# Side-chain changes in a minibinder against PTS cellobiose transporter subunit IIA

Target, the bacterial PTS cellobiose transporter subunit IIA: MSKVERLSEVAMKIITCAGLAKSNYLLALEDAKKGNMEEAHKKLQEGSDVFSEAHHIHASALSDEMKQLEPQVTLLLVHAEDQLMNAETIKILVQELMEIHQPQ

Starting minibinder, 63 residues: MRLSPIARYRLILFKLLDAQLNGGSLTPEEIEEAVDEIDEIDEEWDREERERDEEWERRFRRR

Backbone model:
């Protein structure tokens, strides 16, 4: 497997985990809108756990690349990093929206 | 104000690009510094997420 293929596999793993995190966050919001606050919190936690895994994988991938004789930055890896930022942003917004839908 | 984990990682990517443009590897010292910083960013990100969740839970419970 070439270096580009290995970098692509790692980036796709990060992207997949970030997407799963975002999906859980959005589903949590839907639960909260229905008043299912316990299920909403559970989905927030599940998304957060997958998000944490994703940024650890990203950190390991960057560390490994720093050690290479010919380090490379690929567009797919940059995209994966941006997906982590996107997932974090979605979580923050979902948490704010859940507060708005909280019964008073 | 401190930089977010992602902003710090973007600076790390610029370091990789600089090495790439100079046609080679980082020095052993540069590698050690970068790896240490990556570890710090990763640990800080976990801590920031935890602190944010705890503060959000406190606000949520008060309502």
């Amino acid at each position: 497997m070439s270096k580009v293929e290995r970098l692509s596999e790692v980036a796709m793993k990060i992207i997949t985990c970030a997407g799963l995190a975002k999906s859980n966050y959005l589903l949590a919001l839907e639960d909260a809108k229905k008043g299912n606050m316990e299920e909403a919190h559970k989905k927030l936690q599940e998304g957060s756990d997958v998000f944490s895994e994703a940024h650890h994988i990203h950190a390991s991938a960057l560390s490994d690349e720093m050690k290479q004789l010919e380090p490379q930055v690929t567009l797919l890896l940059v995209h994966a990093e941006d997906q982590l930022m996107n997932a974090e942003t979605i979580k923050i917004l979902v948490q704010e929206l859940m507060e708005i839908h909280q019964p008073q | 104000m401190r930089l977010s984990p992602i902003a710090r990682y973007r600076l790390i990517l610029f370091k990789l690009l600089d090495a790439q443009l100079n046609g080679g590897s980082l020095t052993p010292e540069e590698i050690e510094e970068a790896v240490d910083e990556i570890d710090e960013i990763d640990e800080e990100w976990d801590r920031e997420e935890r602190e944010r969740d705890e503060e959000w839970e406190r606000r949520f419970r008060r309502r």

The site was a long, mostly helical surface. The binder's first helix lay against target Leu62, Glu81, Asp82 and the loop carrying Pro71 and Val73. Its second helix ran past target His55, His56 and Phe51 to a patch around Leu44 and Met98.

All structures and binding effects here were computed, not measured, and may be mistaken. Each design changed binder residues in the parent sequence, meaning the best design up to that point, and was compared with it.

## Asp42 to Ser and Trp45 to Tyr

Predicted binding was weaker with this pair. Binder Asp42 had hydrogen-bonded to target His55 and His56, which the shorter serine hardly reached. Tyr45 still lay against target Phe51 and His55 but lacked tryptophan's hydrogen bond to Glu88. Either loss could have contributed.

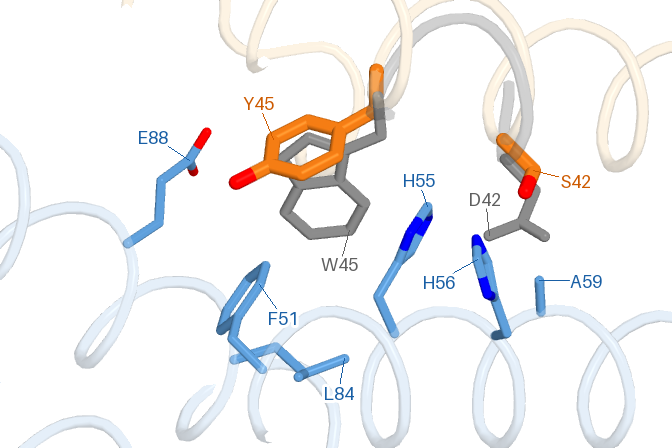
Asp42 to Ser and Trp45 to Tyr near target Phe51, His55, His56 and Glu88, with old side chains gray, new ones orange and target residues blue. Only one of the repeated predictions is pictured each time, with dashes for its possible hydrogen bonds; the discussion ignores those that don't recur across predictions.

## Gly24 to Ser and Trp45 to Tyr

These changes left predicted binding about the same. Binder loop position 24 made no lasting contact as either residue. Tyr45 lost target Glu88 but stayed against Phe51 and His55, suggesting that a smaller aromatic ring could serve here.

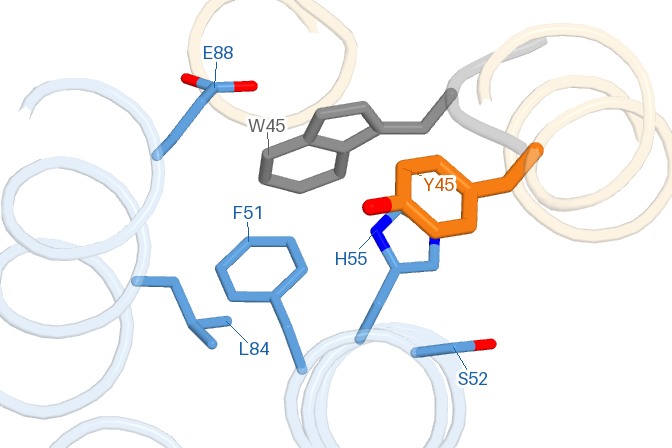
Trp45 to Tyr beside target Phe51, Ser52, His55 and Glu88.

## Arg10 to Asn and Arg59 to His

This design was predicted to bind more weakly. Binder Arg10 had formed salt bridges with target Glu81 and Asp82, and binder Arg59 with target Glu96 and Glu99. Neither replacement kept them, probably lacking the reach and charge that these acidic patches favored.

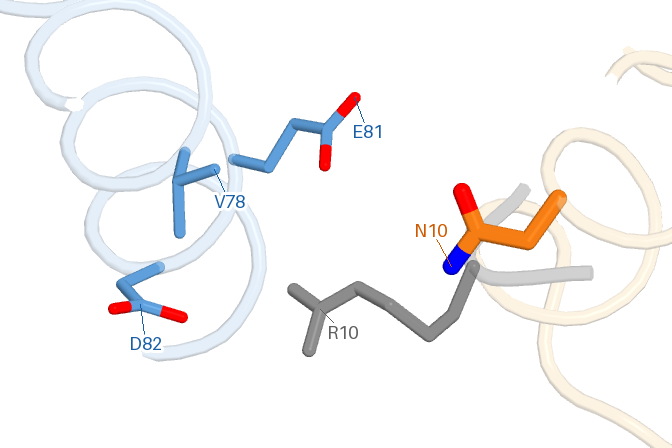
Arg10 to Asn near target Glu81 and Asp82.

## Trp45 to Asn and Trp56 to Asp

Replacing both tryptophans made predicted binding much weaker. Asn45 retained only target His55. Binder Trp56 had covered target His41, Leu44, Gln95, Met98 and Glu99, whereas aspartate offered just a hydrogen bond to His41. Small polar groups apparently could not replace the broad rings.

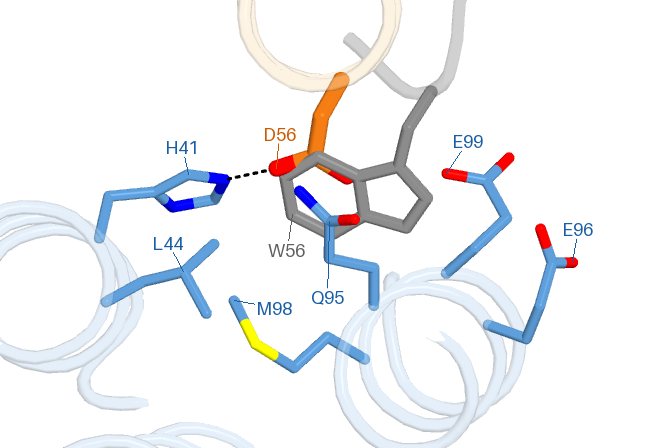
Trp56 to Asp among target His41, Leu44, Gln95 and Met98.

## Tyr9 to Phe and Leu13 to Arg

The outcome was weaker predicted binding. Binder Phe9 added contact with target His55 and Ala59, while position 13 exchanged target Val73 for salt bridges to Glu65 and Glu81. These gains did not explain the decline, although binder Arg52 lost its bridge to target Glu88.

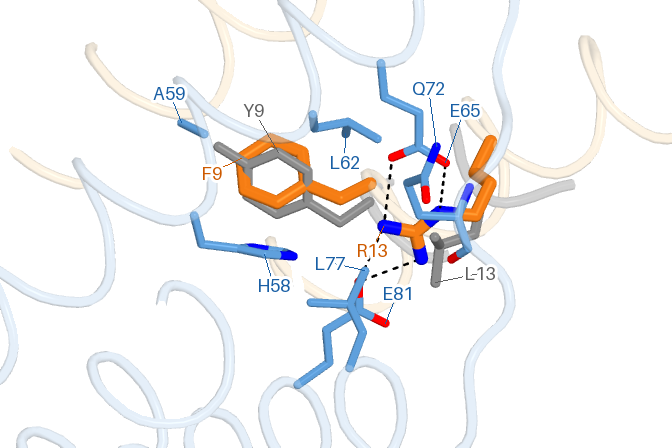
Tyr9 to Phe and Leu13 to Arg near target His58, Leu62, Glu65 and Glu81.

## Asp42 to Ser and Arg59 to Ala

Predicted binding became far weaker. Serine gave up the hydrogen bonds to target His55 and His56, and alanine removed the salt bridges to target Glu96 and Glu99. Losing separate polar anchors along the second helix may have compounded the cost.

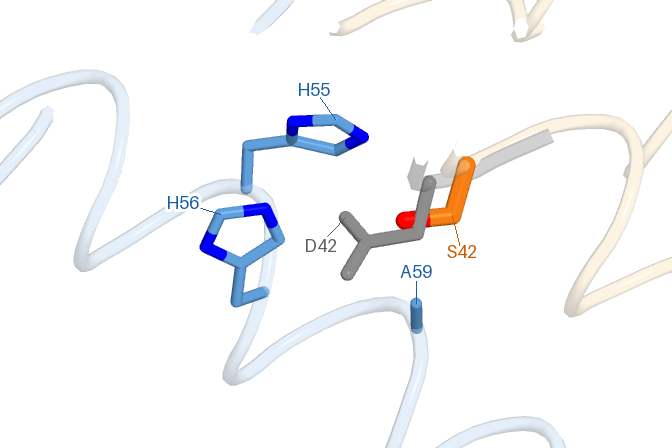
Asp42 to Ser beside target His55, His56 and Ala59.

## Arg2 to Ser and Trp56 to Phe

There was little difference in predicted binding. Binder position 2 had no stable partner before or after. Phe56 lost tryptophan's hydrogen bonds but still rested on target Leu44, Gln95 and Met98, so aromatic packing seemed sufficient in this background.

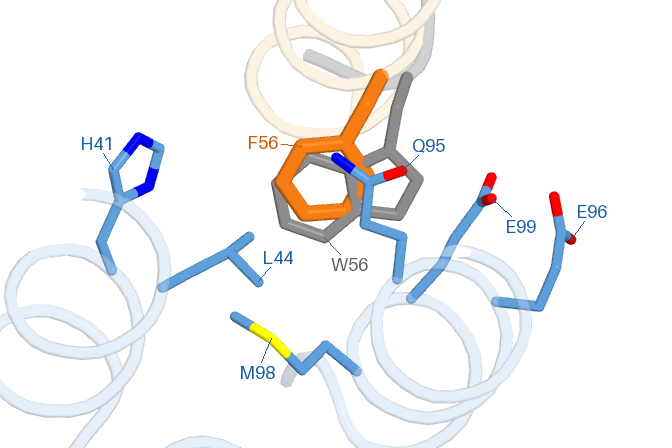
Trp56 to Phe against target Leu44, Gln95 and Met98.

## Asp42 to Ala and Glu49 to Ala

The two alanines weakened predicted binding. Ala42 could not hydrogen-bond to the target histidines. Ala49 removed a negative charge close to target Glu88 but also lost contact with Phe51, and any relief from repulsion was apparently outweighed.

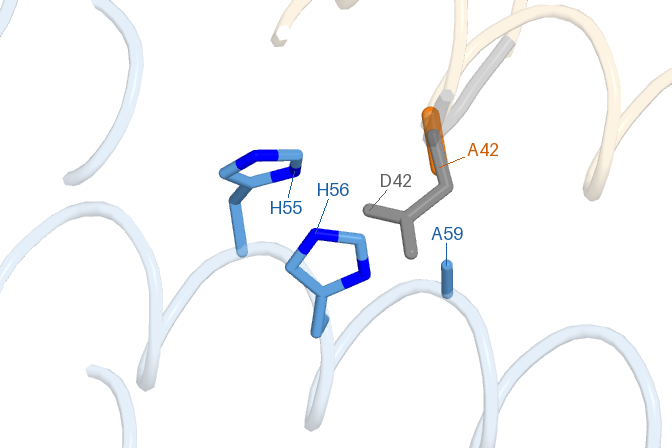
Asp42 to Ala facing target His55, His56 and Ala59.

## Ser25 to Asn and Glu57 to Gln

Predicted binding was essentially unchanged. Binder Asn25 only grazed the target loop around Leu69, where serine had made no lasting contact. Gln57 lost glutamate's hydrogen bond to target His41, which therefore seemed dispensable.

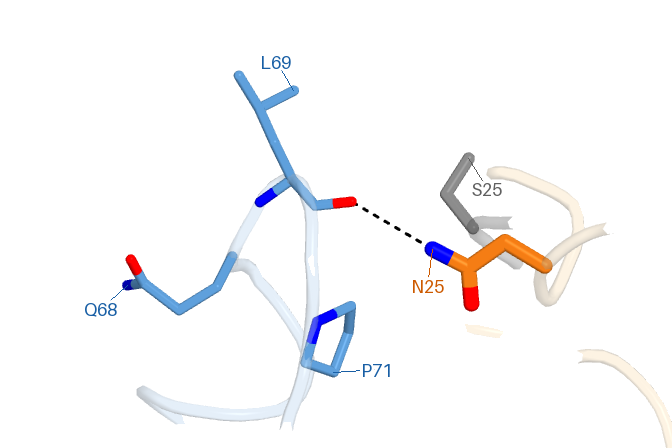
Ser25 to Asn near target Gln68, Leu69 and Pro71, with the old binder overlaid on the new pose.

## Gly24 to Ser and Ala34 to Gly

Predicted binding was stronger, and this design became the parent sequence. Binder Ser24 now brushed target Leu69 and Pro71, while Gly34, like alanine, scarcely met target Met66. Elsewhere, binder Gln20 gained contact with target Gln72. Such marginal contacts did not clearly account for the improvement.

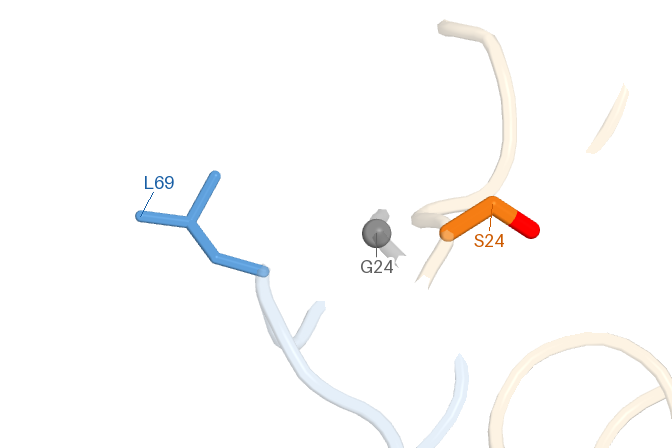
Gly24 to Ser near target Leu69.

## Asp42 to Ala and Trp45 to Tyr

Against the new parent sequence, predicted binding held about level. Ala42 lost the bonds to target His55 and His56, and Tyr45 the bond to target Glu88. Binder Tyr9 gained a hydrogen bond to target His55, possibly compensating, although that bond had not rescued the earlier Ser42 and Tyr45 pair.

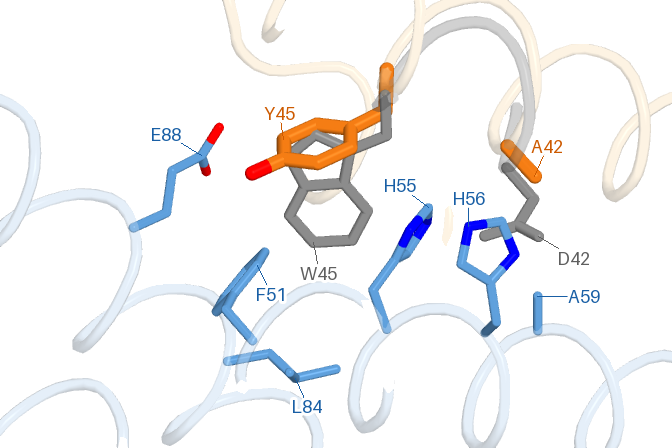
Asp42 to Ala and Trp45 to Tyr beside target Phe51, His55, His56 and Glu88.

## Ile38 to Leu and Arg52 to Lys

These conservative changes gave weaker predicted binding. Leu38 kept target Leu62 and Ser63 but lost Ala59 and Met66. Lys52 reproduced neither arginine's salt bridge to target Glu88 nor its contact with Ile92. Shape and reach seemed to matter beyond hydrophobicity and charge.

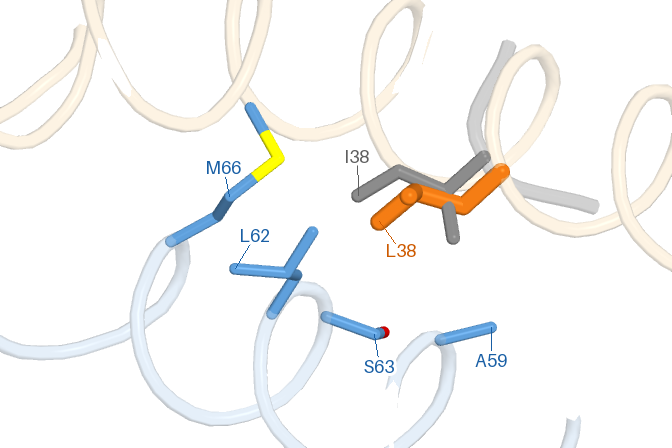
Ile38 to Leu among target Ala59, Leu62, Ser63 and Met66.

## Trp45 to Tyr and Phe60 to Thr

Binding was predicted to be weaker. Tyr45 preserved the hydrogen bond to target Glu88 this time but lost Leu84. Thr60 no longer reached target His41 and Met98. Reduced packing at either position could have been responsible.

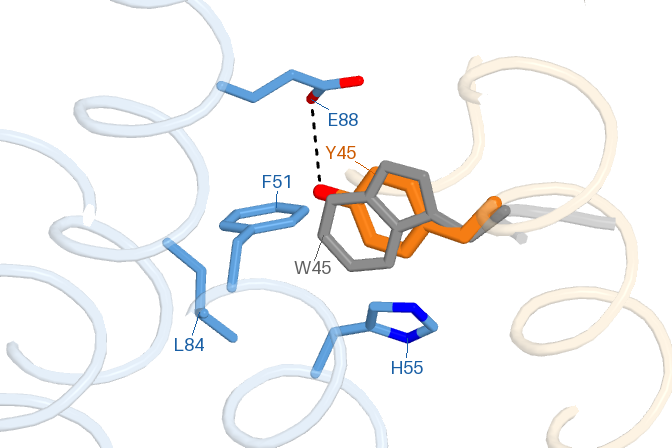
Trp45 to Tyr against target Phe51, His55, Leu84 and Glu88.

## Gln20 to Ala and Glu30 to Lys

Together these changes weakened predicted binding. Binder Gln20 had touched target Gln72 and hydrogen-bonded to the Val73 backbone, and alanine did neither. Position 30 lost only a glancing contact with target Met66. The lost hold on the loop was a plausible cause, though the charge reversal could also have mattered.

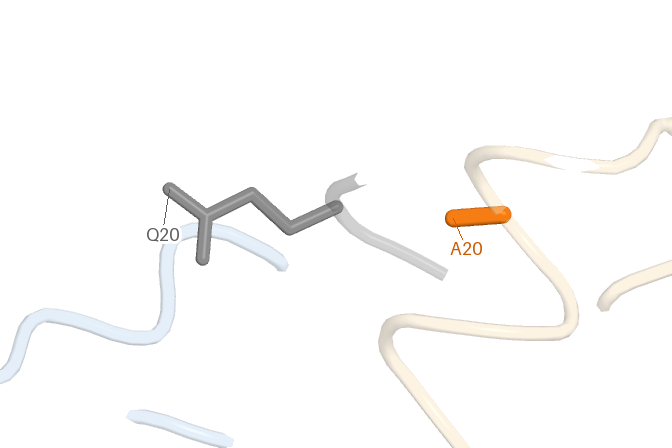
Gln20 to Ala, with the old binder overlaid on the new pose and no target residue near enough to draw.

## Ile31 to Ser and Phe60 to Met

This design roughly matched the parent sequence in predicted binding. Position 31 traded packing against target Lys67 for a hydrogen bond to the Met66 backbone. Met60 kept target Glu99 and Gln102 but lost His41 and Met98. Gains and losses may have balanced.

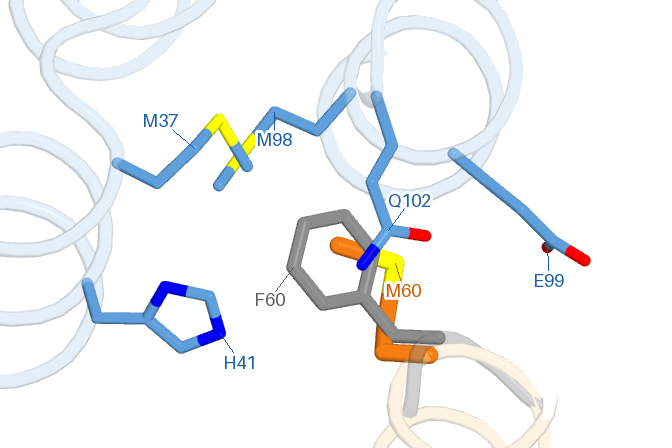
Phe60 to Met near target His41, Met98, Glu99 and Gln102.

## Leu13 to Lys and Phe60 to Val

The pair strengthened predicted binding, and both changes entered the parent sequence. Where leucine had touched target Val73 and Val78, Lys13 lay along target Leu62, formed a salt bridge with Glu65 and hydrogen-bonded to the Gln72 backbone. Val60 surrendered most of phenylalanine's contacts. The changes were not tested separately, and since Arg13 had made similar contacts in a design predicted to be weaker, a salt bridge alone was an incomplete explanation.

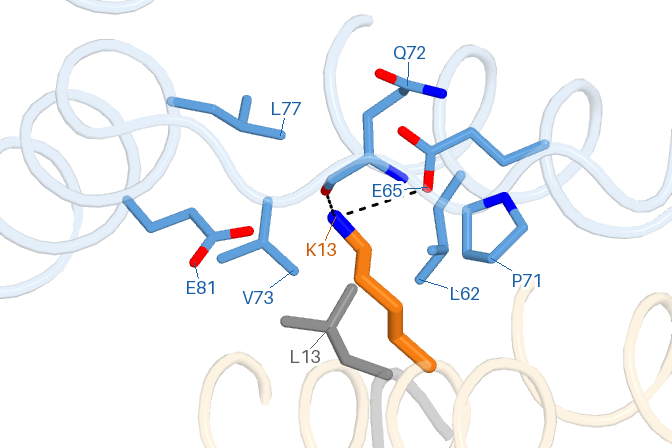
Leu13 to Lys near target Leu62, Glu65 and Gln72, with the old binder overlaid on the new pose.

## Trp45 to Tyr and Trp56 to Phe

Much weaker predicted binding followed. Both rings kept their packing partners, but Phe56 lost the hydrogen bond to the target Gln95 backbone, and binder Glu49 lost its bonds to target Ser52 and His55. Each change had been tolerated in some earlier design. Shrinking both rings, with binder Phe60 already gone, may have left too little buried surface.

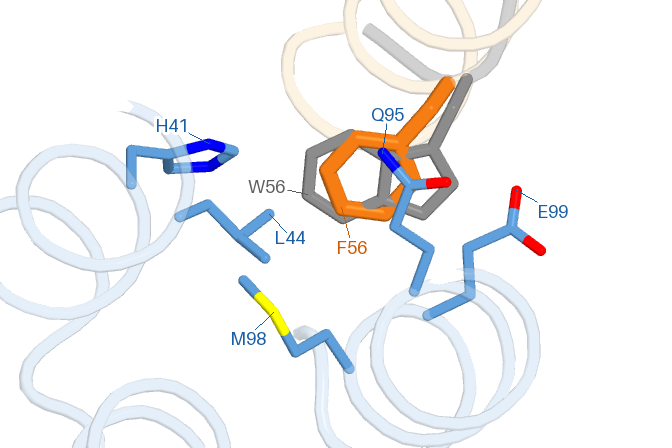
Trp56 to Phe among target His41, Leu44, Gln95 and Met98.

## The design carrying Lys13, Ser24, Gly34 and Val60

The best design combined Leu13 to Lys, Gly24 to Ser, Ala34 to Gly and Phe60 to Val. Its predicted binding was much stronger than that of the starting binder, and its interface was modelled with confidence.

Final sequence: MRLSPIARYRLIKFKLLDAQLNGSSLTPEEIEEGVDEIDEIDEEWDREERERDEEWERRVRRR

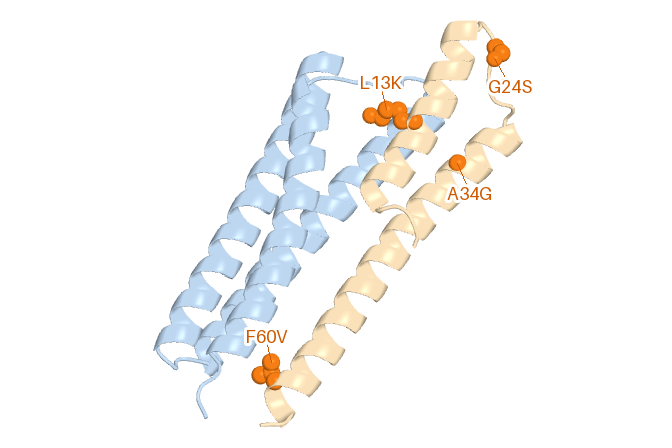
The final complex, with the target pale blue, the binder pale orange and side chains that differ from the start as orange spheres.

Overall, the predictions favored large aromatic residues at binder positions 45 and 56, over target Phe51 and the patch around Leu44 and Met98. They also favored long, basic side chains opposite the target's acids: binder Arg10 at target Glu81 and Asp82, Arg52 at Glu88, Arg59 at Glu96 and Glu99, and, in combination with binder Val60, Lys13 at Glu65. Binder Ile38 suited the surface around target Leu62, Gln20 the target's loop backbone, and Asp42 its histidine pair, although one design tolerated losing that aspartate.

The predictions argued against shrinking both tryptophans, shortening the bridging arginines or removing several polar anchors together, while binder positions 2, 25, 31, 57 and 60 appeared more permissive. Because every design carried paired changes, these preferences remained inferences that could depend on the surrounding sequence.